Substitutions in a nanobody against ribosomal protein uS2c

The target is small ribosomal subunit protein uS2c (rps2) from Bigelowiella natans: MNFELKNFNTIRINKNQTILIKTTNLENSSKEDTYQFILKMLKAGVHFGHKIKKWNPKMSPFIYQKLQGIHIIDIIQSYTYLKKACKLVYSKSLTDNYNTFLFVGTKKQSPIPNSIFYHASRCNSFYINNKWLSGMLTNWENTTRSINTLKYLKVYQKTNMFSKLSMKTHSIIDKKKNRLEKYFGGIQNMTSLPSTVILVGQHNEITASKECRKLGINNITILDTDCNPEFVDLFIPANDDSSSSLNLILGELQVAINIGRQKFCENLKTWKNSSSILKQI

The starting binder is a nanobody: EVQLVESGGGLVQPGGSLRLSCAASGFTFSDNYMAWYRQAPGKGRELVAGIYPDDSTSYADSVKGRFTISRDNAKNTLYLQMNSLRPEDTAVYYCARDDYTWGSYRYTDHWGQGTLVTVSS

A model of the two together, with the target as the first chain:
């Protein structure tokens, strides 16, 4: 019977905290590089879960210990799952299709909406960071109509015909455009369904999760200790409450996406394609 | 060390079938994007089919419905089932591995030597 504890190395987090790292679950990267990245994850607070009473028991395999009334997430599993997620999004980004990725996170009064916007924008991907409307993906025809209406109103507001309308009509059109921008602005340039959705804050985004499952769209989710891992295809057990944890994880996904898009462009050049050259990401 | 060895190529009549195999070693097979490429005489290399780490697949439009990519993670083997073959499918077929080295933010690719598929009457 194999007992994983005998394959641990020890990292000191601060004066009063020590964590064990499972060395046999690490890939063949340099052990020093792996160690330094795990330290970066610890400094970002990736391992801090929720209060013990708020946990979902199905997260038990991903919890390392209890500390000061909260669960501590197993950082080795966070590392391993983040690595797998980065490899997946890299491979999915080997394409000229900018519609591949949709970042979703709408929990108000949290760092999630801002982190989603920041990282999606920096890898030429789409986002929903205000509110997920039921049917945004499963009723794609209706979503496309709303996107087209938004685009139309943005152009219409700049025309001479619009400037001649009454102040009441101006206000009605402005209100409609602002509402559509709020919900659809992050996907207004999306022309087809995504193949992969990156999701933060499972409890707020259960409708999006269900739509992905119905459509067969890959769902990558950051799961804290109060989440249900059975609802997702690929997850990263991690702290979803702190800005530093979210930005580290989403930042790694952002970089992986950008590198895969760069690789695709380089491959086309190497193969001396006679077709159109893909635009830069 | 990464090794990719293709097999299963040959001469086949139009409308026939072939199954290509690629034996892989030296890496974690299930974590990588694996693909089949082909290069016809006088043409550039083109992507035929790919299989992602989550086992989803993609196909070139010219082969959709006729070709099926699959893999057996227990045997570290990638497959390409080619049905309803046409003369324009004549090419050298390559197995390819594409890997993202997370941590160093780099990618590497590896290619097999290729296996020839000839479709003619």
């Amino acid at each position: 019977m194999n007992f994983e504890l005998k394959n641990f190395n020890t990292i000191r987090i601060n004066k009063n905290q020590t964590i064990l790292i499972k060395t046999t679950n690490l890939e063949n990267s340099s052990k020093e590089d792996t160690y330094q990245f795990i330290l970066k994850m610890l400094k970002a607070g990736v391992h801090f879960g929720h209060k013990i009473k708020k946990w979902n028991p199905k997260m038990s395999p991903f919890i390392y210990q209890k500390l000061q009334g909260i669960h501590i997430i197993d950082i080795i599993q966070s590392y391993t799952y983040l690595k797998k997620a980065c490899k997946l999004v890299y491979s999915k980004s080997l394409t000229d299709n900018y519609n591949t990725f949709l970042f979703v996170g709408t929990k108000k009064q949290s760092p999630i909406p801002n982190s989603i916007f920041y990282h999606a924008s920096r890898c030429n991907s789409f986002y929903i960071n205000n509110k997920w409307l039921s049917g945004m993906l499963t009723n794609w025809e209706n979503t496309t109509r709303s996107i087209n209406t938004l685009k139309y109103l943005k152009v219409y507001q700049k025309t001479n015909m619009f400037s001649k309308l009454s102040m009441k009509t101006h206000s009605i059109i402005d209100k409609k455009k602002n509402r559509l921008e709020k919900y659809f602005g992050g996907i207004q340039n999306m022309t087809s369904l995504p193949s992969t959705v990156i999701l933060v804050g499972q409890h707020n985004e259960i409708t999006a999760s269900k739509e992905c499952r119905k459509l067969g769209i890959n769902n990558i989710t950051i799961l804290d200790t109060d989440c249900n891992p059975e609802f997702v295809d690929l997850f990263i057990p991690a702290n979803d409450d702190s800005s530093s944890s979210l930005n580290l994880i989403l930042g790694e996904l952002q970089v992986a996406i950008n590198i895969g898009r760069q690789k695709f462009c380089e491959n086309l050049k190497t193969w001396k394609n006679s077709s159109s050259i893909l635009k830069q990401i | 060390e990464v090794q990719l060895v293709e097999s299963g190529g040959g001469l086949v009549q139009p409308g026939g079938s072939l199954r290509l195999s690629c034996a892989a070693s030296g890496f974690t097979f299930s974590d990588n994007y694996m693909a089949w490429y082909r290069q016809a005489p006088g043409k550039g290399r083109e992507l035929v089919a790919g299989i992602y780490p989550d086992d989803s697949t993609s196909y070139a439009d010219s082969v959709k419905g006729r070709f099926t990519i699959s893999r057996d993670n227990a045997k570290n083997t990638l497959y390409l089932q080619m049905n309803s073959l046409r003369p324009e499918d004549t090419a050298v077929y390559y197995c390819a591995r594409d890997d993202y080295t997370w941590g160093s933010y780099r990618y590497t690719d590896h290619w097999g030597q290729g296996t020839l598929v000839t479709v003619s009457s």

The site is largely helical. The binder's CDR3 lays Tyr100 and Trp102 on a mostly hydrophobic surface that includes target Phe37, Tyr79, Cys86, Tyr90 and Ile259, while its aspartates pair with target Lys87 and Lys263. CDR1 and CDR2 sit around target Leu88 to Leu94, and the framework meets target Trp271. Numbering is sequential along each chain and follows no antibody scheme. All structures, and all effects on binding, are computed rather than measured. Each mutant is compared with the reference, the best design so far.

Consider Ser30Asp + Pro53Ser, which is predicted to improve binding. Binder position 30, in CDR1, has no stable contact as either residue. In CDR2, Pro53 grazes target Leu88 and Ser91, and the serine grazes only Leu88. Removing proline may relax the loop, but the contacts do not explain the gain or separate the substitutions. This mutant becomes the reference.

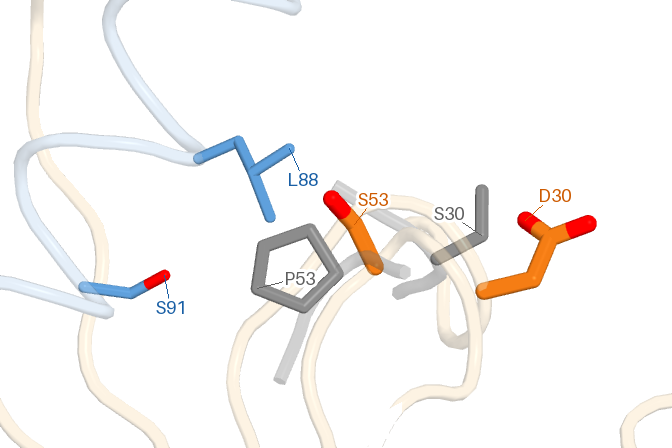
Pro53Ser and Ser30Asp with target Leu88 and Ser91, showing old side chains in gray, new ones in orange and target residues in blue. The close-ups each come from a single predicted structure, whose polar contacts are dashed; the text goes by what most predictions agree on, which may be fewer bonds.

In the Asp30Ser + Thr108Glu mutant, the modelled interaction is preserved. Neither position engages the target before or after, so the new CDR3 charge has no partner. Binder Gln39 gains contact with target Leu278, to no evident benefit. The reference stays.

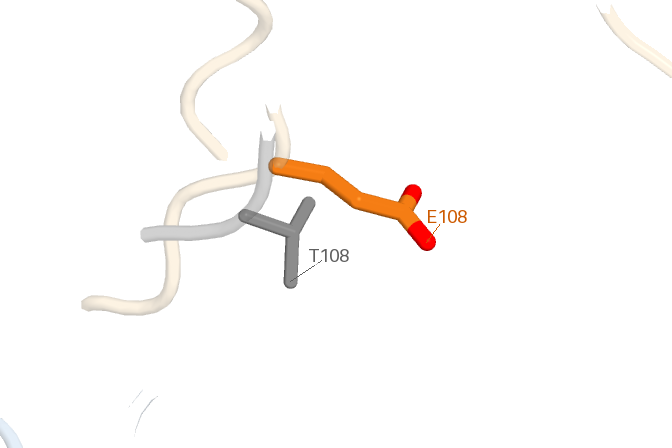
Thr108Glu, with no target residue near enough to draw.

With Asp30Ser + Asn32Ala, predicted binding stays put. In CDR1, alanine gives up the faint contact of Asn32 with target Lys87, while the backbone of binder Tyr100 picks up a hydrogen bond to that lysine. The asparagine seems dispensable, and neither substitution is kept.

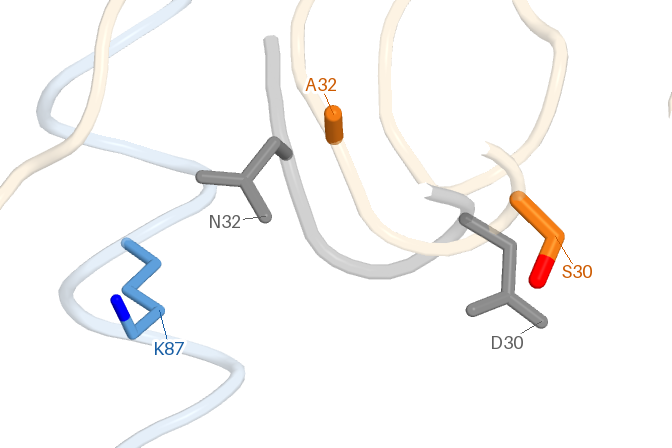
Asn32Ala and Asp30Ser, with target Lys87.

Consider Asp30Ser + Arg97Ala, which is expected to worsen binding. Binder Arg97, at the base of CDR3, has no lasting target contact, yet binder Asp99 loses its salt bridge to target Lys87 and binder Tyr100 leaves target Cys86. Since Asp30Ser also appears in neutral mutants, the likelier cause is loss of the arginine, which may hold the loop in shape. The reference is unchanged.

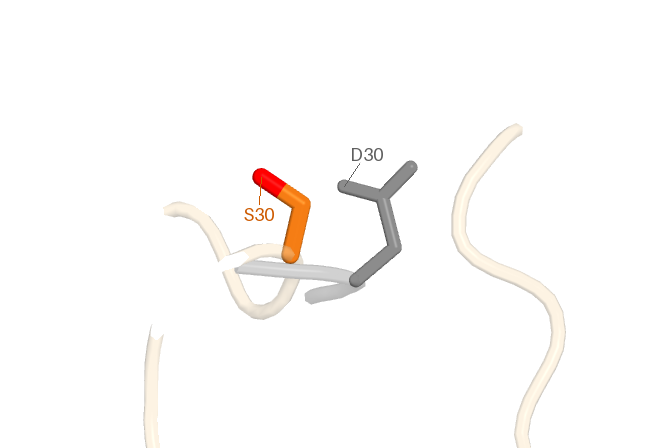
Asp30Ser, with no target residue within drawing range.

In the Asp30Ser + Thr101Glu mutant, the computed interaction is about the same. Binder position 101 lies between two aromatic residues that press on the target, but neither threonine nor glutamate makes a stable contact there, which may be why the charge is tolerated. The mutant is set aside.

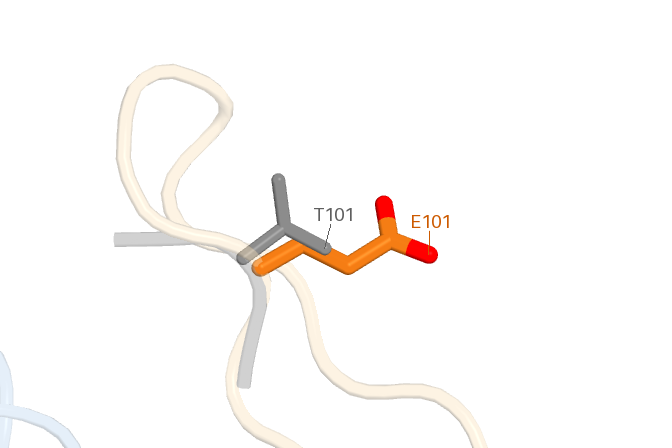
Thr101Glu, with no target residue close enough to show.

With Asp30Ser + Ser58His + Thr101Glu + Tyr105His, predicted binding goes up. In CDR2, His58 rests against target Thr95, which the shorter serine does not reach, and binder Tyr52 gains a hydrogen bond to the same threonine. In CDR3, His105 keeps the tyrosine's hydrogen bond to target Glu252 and its contact with Val255, but no longer covers Ile259. The backbone bond from binder Tyr100 to target Lys87 also appears.

Asp30Ser + Thr101Glu is neutral by itself, so one or both histidines probably matter, with the new contacts at target Thr95 a plausible reason. All four substitutions enter the reference.

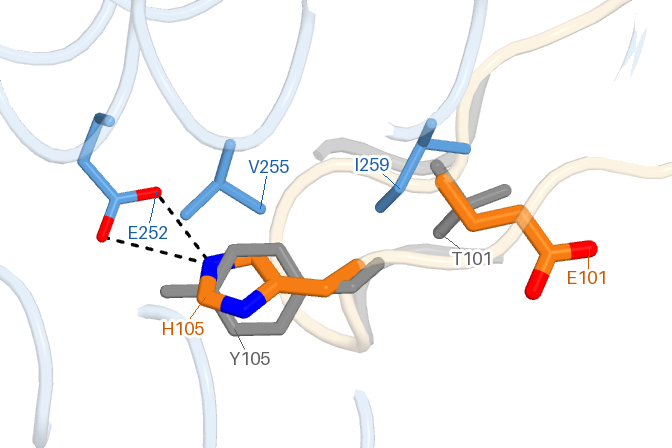
Tyr105His and Thr101Glu, with target Glu252, Val255 and Ile259.

Consider Ser53Asn + His58Ser, which is modelled as weakening binding. Binder Asn53 only brushes target Lys87, Leu88 and Ser91. With serine back at 58, target Thr95 loses both the histidine packing and the hydrogen bond from binder Tyr52. The nanobody also shifts, and its Gln39 replaces its Tyr37 against target Trp271. This fits a role for His58 in steadying CDR2, although the substitution is not tested alone. The reference holds.

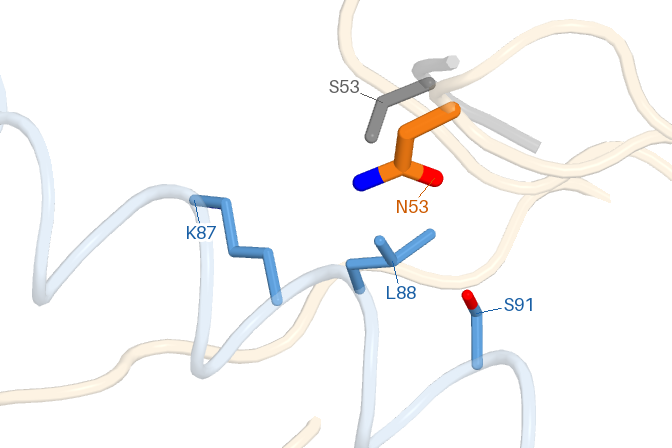
Ser53Asn, with target Lys87, Leu88 and Ser91.

In the Ser53Asn + Ser104Thr mutant, the predicted interaction is slightly strengthened. With His58 present, binder Asn53 hydrogen-bonds to the backbone of target Lys84 and lies against Leu88, which binder Tyr52 now also meets. In exchange, binder Asp54 and Ser56 lose their polar links to target Lys92, and binder Tyr100 loses packing against target Lys87. Position 104 in CDR3 has no stable contact either way. The longer reach of the amide may supply the small net gain, and both substitutions are carried forward.

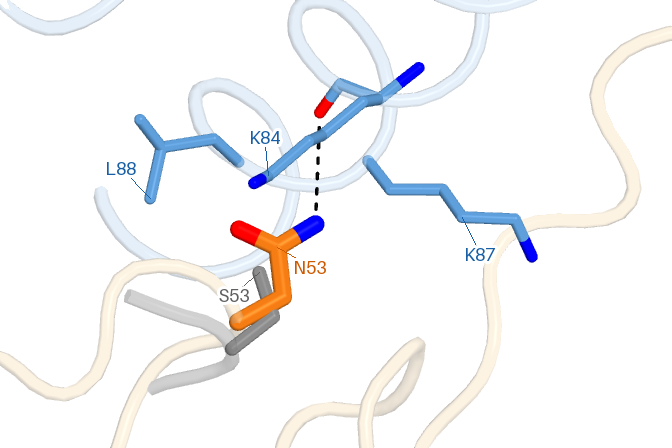
Ser53Asn, with target Lys84, Lys87 and Leu88.

With Gly50Ala + Ser56Asp + Thr104Ser, computed binding goes down sharply. In CDR2, Ala50 begins to graze target Ser91, and Asp56 trades the serine's marginal contacts with target Lys92 and Asn218 for one with Leu88. Binder position 104 stays clear. The nanobody moves, with its Tyr33 leaving target Leu94 and Thr95 and its Tyr37 leaving target Trp271. The added methyl or the new charge may unseat CDR2, but their effects cannot be separated. Nothing is kept.

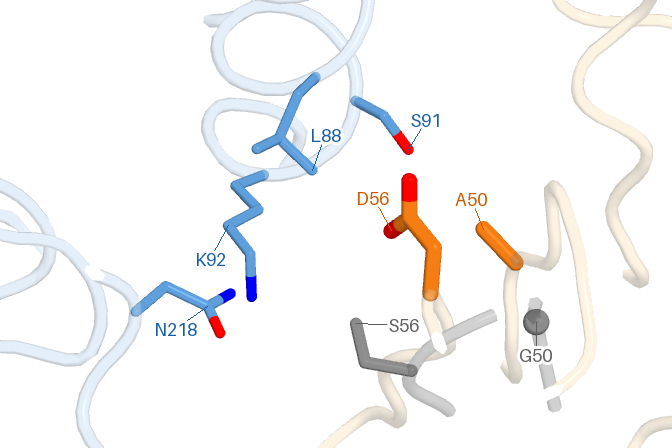
Ser56Asp and Gly50Ala, with target Leu88, Ser91, Lys92 and Asn218.

Consider Ser30Asp, which is predicted to leave binding alone. The residue itself again stays off the target. Neighbouring Asp31 gains a salt bridge to target Lys87 and the framework backbone bonds to target Ser275, while binder Tyr33, Tyr52 and His58 let go of target Thr95. These changes may offset each other. The reference keeps Ser30.

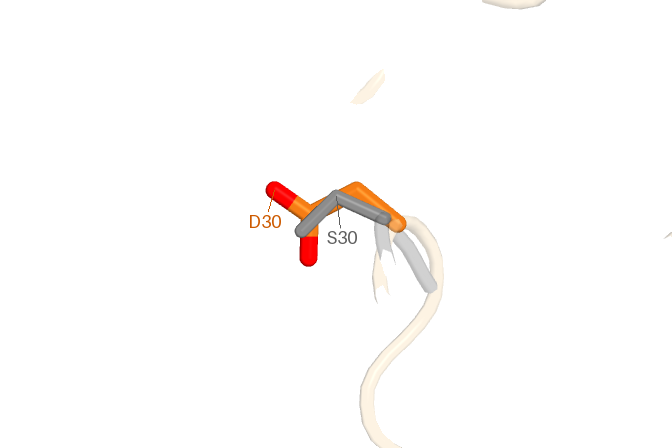
Ser30Asp, with no target residue near enough to appear.

In the Gly103Leu mutant, the modelled interaction is strengthened. Glycine at this CDR3 position makes no stable contact, whereas leucine lies against target Asp33, Thr34, Phe37 and Tyr79. Its branched, nonpolar side chain suits the two aromatic rings and probably extends the patch buried by binder Trp102. As the only substitution, it can be credited with the gain, and it joins the reference.

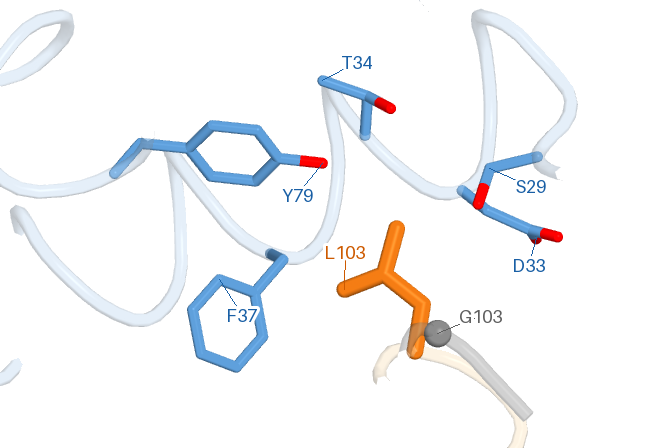
Gly103Leu, with target Ser29, Asp33, Thr34, Phe37 and Tyr79.

With Ser30Asp + Gly50Ala + Asp99Glu, predicted binding probably goes down. Binder Glu99 keeps the aspartate's charge but loses its salt bridge to target Lys87, suggesting that side-chain length matters here. Binder Asp31 pairs with the lysine instead, and binder His58 leaves target Thr95. Positions 30 and 50 make no stable contact, though an indirect effect is possible. The reference stays.

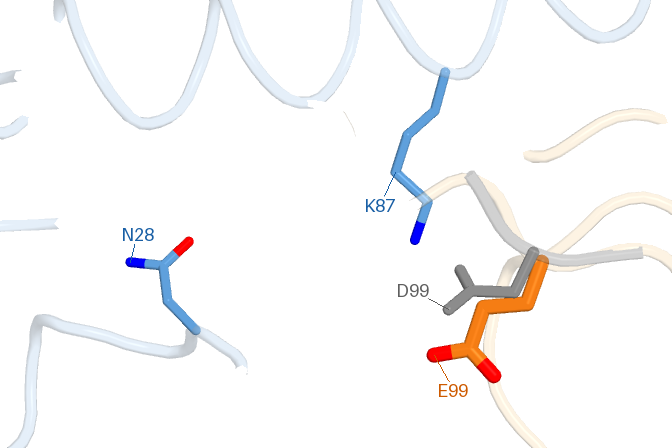
Asp99Glu, with target Asn28 and Lys87.

Consider Ser30Asp + Gly50Ala, which is expected to worsen binding slightly. Binder Ala50 just reaches target Thr95, and binder Tyr52 and Asn53 gain packing against target Thr95 and Lys87 respectively, so the contacts do not explain the decline. Ser30Asp alone is neutral on an earlier reference, which points to the alanine, perhaps because CDR2 sits better with glycine at its base. Neither is adopted.

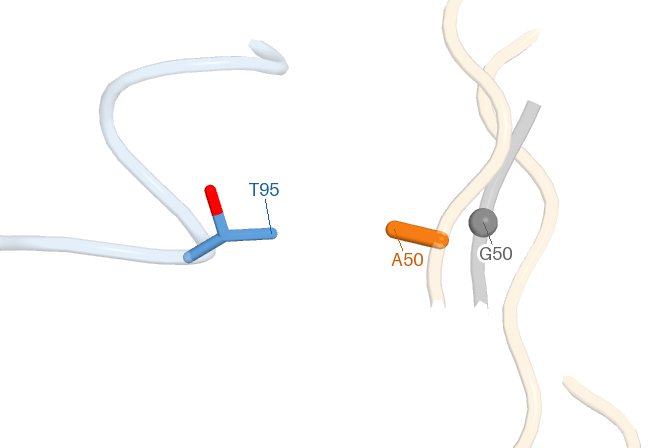
Gly50Ala, with target Thr95.

In the Tyr100Leu + Trp102Leu mutant, the computed interaction is preserved. Binder Leu100 still covers target Tyr90, Ala256 and Ile259, losing Cys86 but gaining a backbone hydrogen bond to Lys87. Binder Leu102 retains target Phe37, Tyr79, Lys83 and Cys86 and exchanges Leu82 for Glu252. Framework contacts around target Trp271 rearrange. Hydrophobic bulk seems to matter more than aromaticity at these CDR3 positions, but the mutant does not replace the reference.

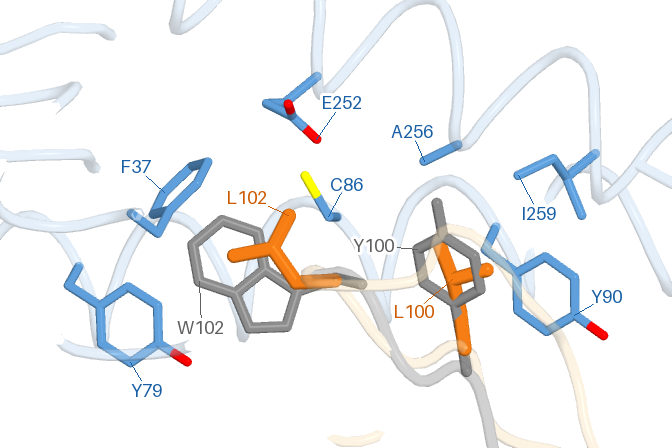
Trp102Leu and Tyr100Leu, with target Phe37, Tyr79, Cys86, Tyr90, Glu252, Ala256 and Ile259.

The best design overall is the reference established by Gly103Leu. Relative to the start it carries Pro53Asn + Ser58His + Thr101Glu + Gly103Leu + Ser104Thr + Tyr105His, and it is predicted to bind far better, with a confidently modelled interface.

Its sequence is: EVQLVESGGGLVQPGGSLRLSCAASGFTFSDNYMAWYRQAPGKGRELVAGIYNDDSTHYADSVKGRFTISRDNAKNTLYLQMNSLRPEDTAVYYCARDDYEWLTHRYTDHWGQGTLVTVSS

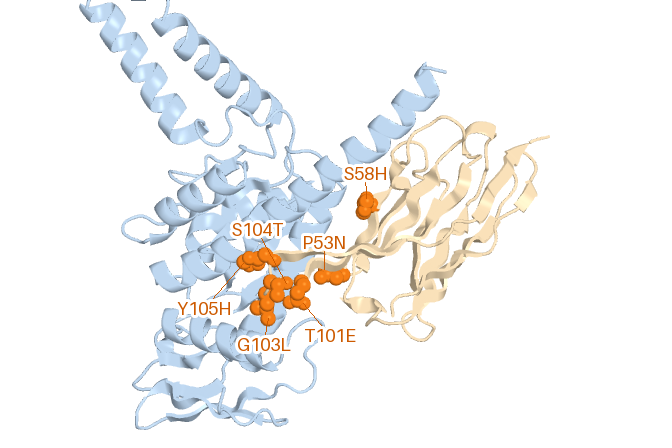
The final complex, with the target in pale blue, the binder in pale orange and side chains that differ from the start as orange spheres.

Against this target, the predictions favor nonpolar side chains at binder positions 100, 102 and 103, covering the surface from target Phe37 and Tyr79 to Tyr90 and Ile259. Leucines serve about as well as the aromatic pair at 100 and 102, and leucine at 103 gives the one gain traced to a single substitution. Around this core, the best model has binder Asp99 and Asp109 paired with target Lys87 and Lys263, and binder Asp98, His105 and Tyr107 hydrogen-bonded to target Tyr90, Glu252 and Glu266 respectively. In CDR2 the predictions favor His58 and Tyr52 at target Thr95, with Asn53 beside target Leu88, though that evidence comes from combined substitutions. Framework Tyr37, Arg45 and Trp111 gather around target Trp271.

Adding acidic residues at binder positions 30, 101 or 108, which stay off the target, brings no clear predicted benefit. The predictions argue against removing binder Arg97, replacing Gly50 with alanine, especially alongside Ser56Asp, and, less certainly, lengthening Asp99. They favor keeping Arg97 and Gly50 even though neither makes a stable contact, probably because both help position the loops that do.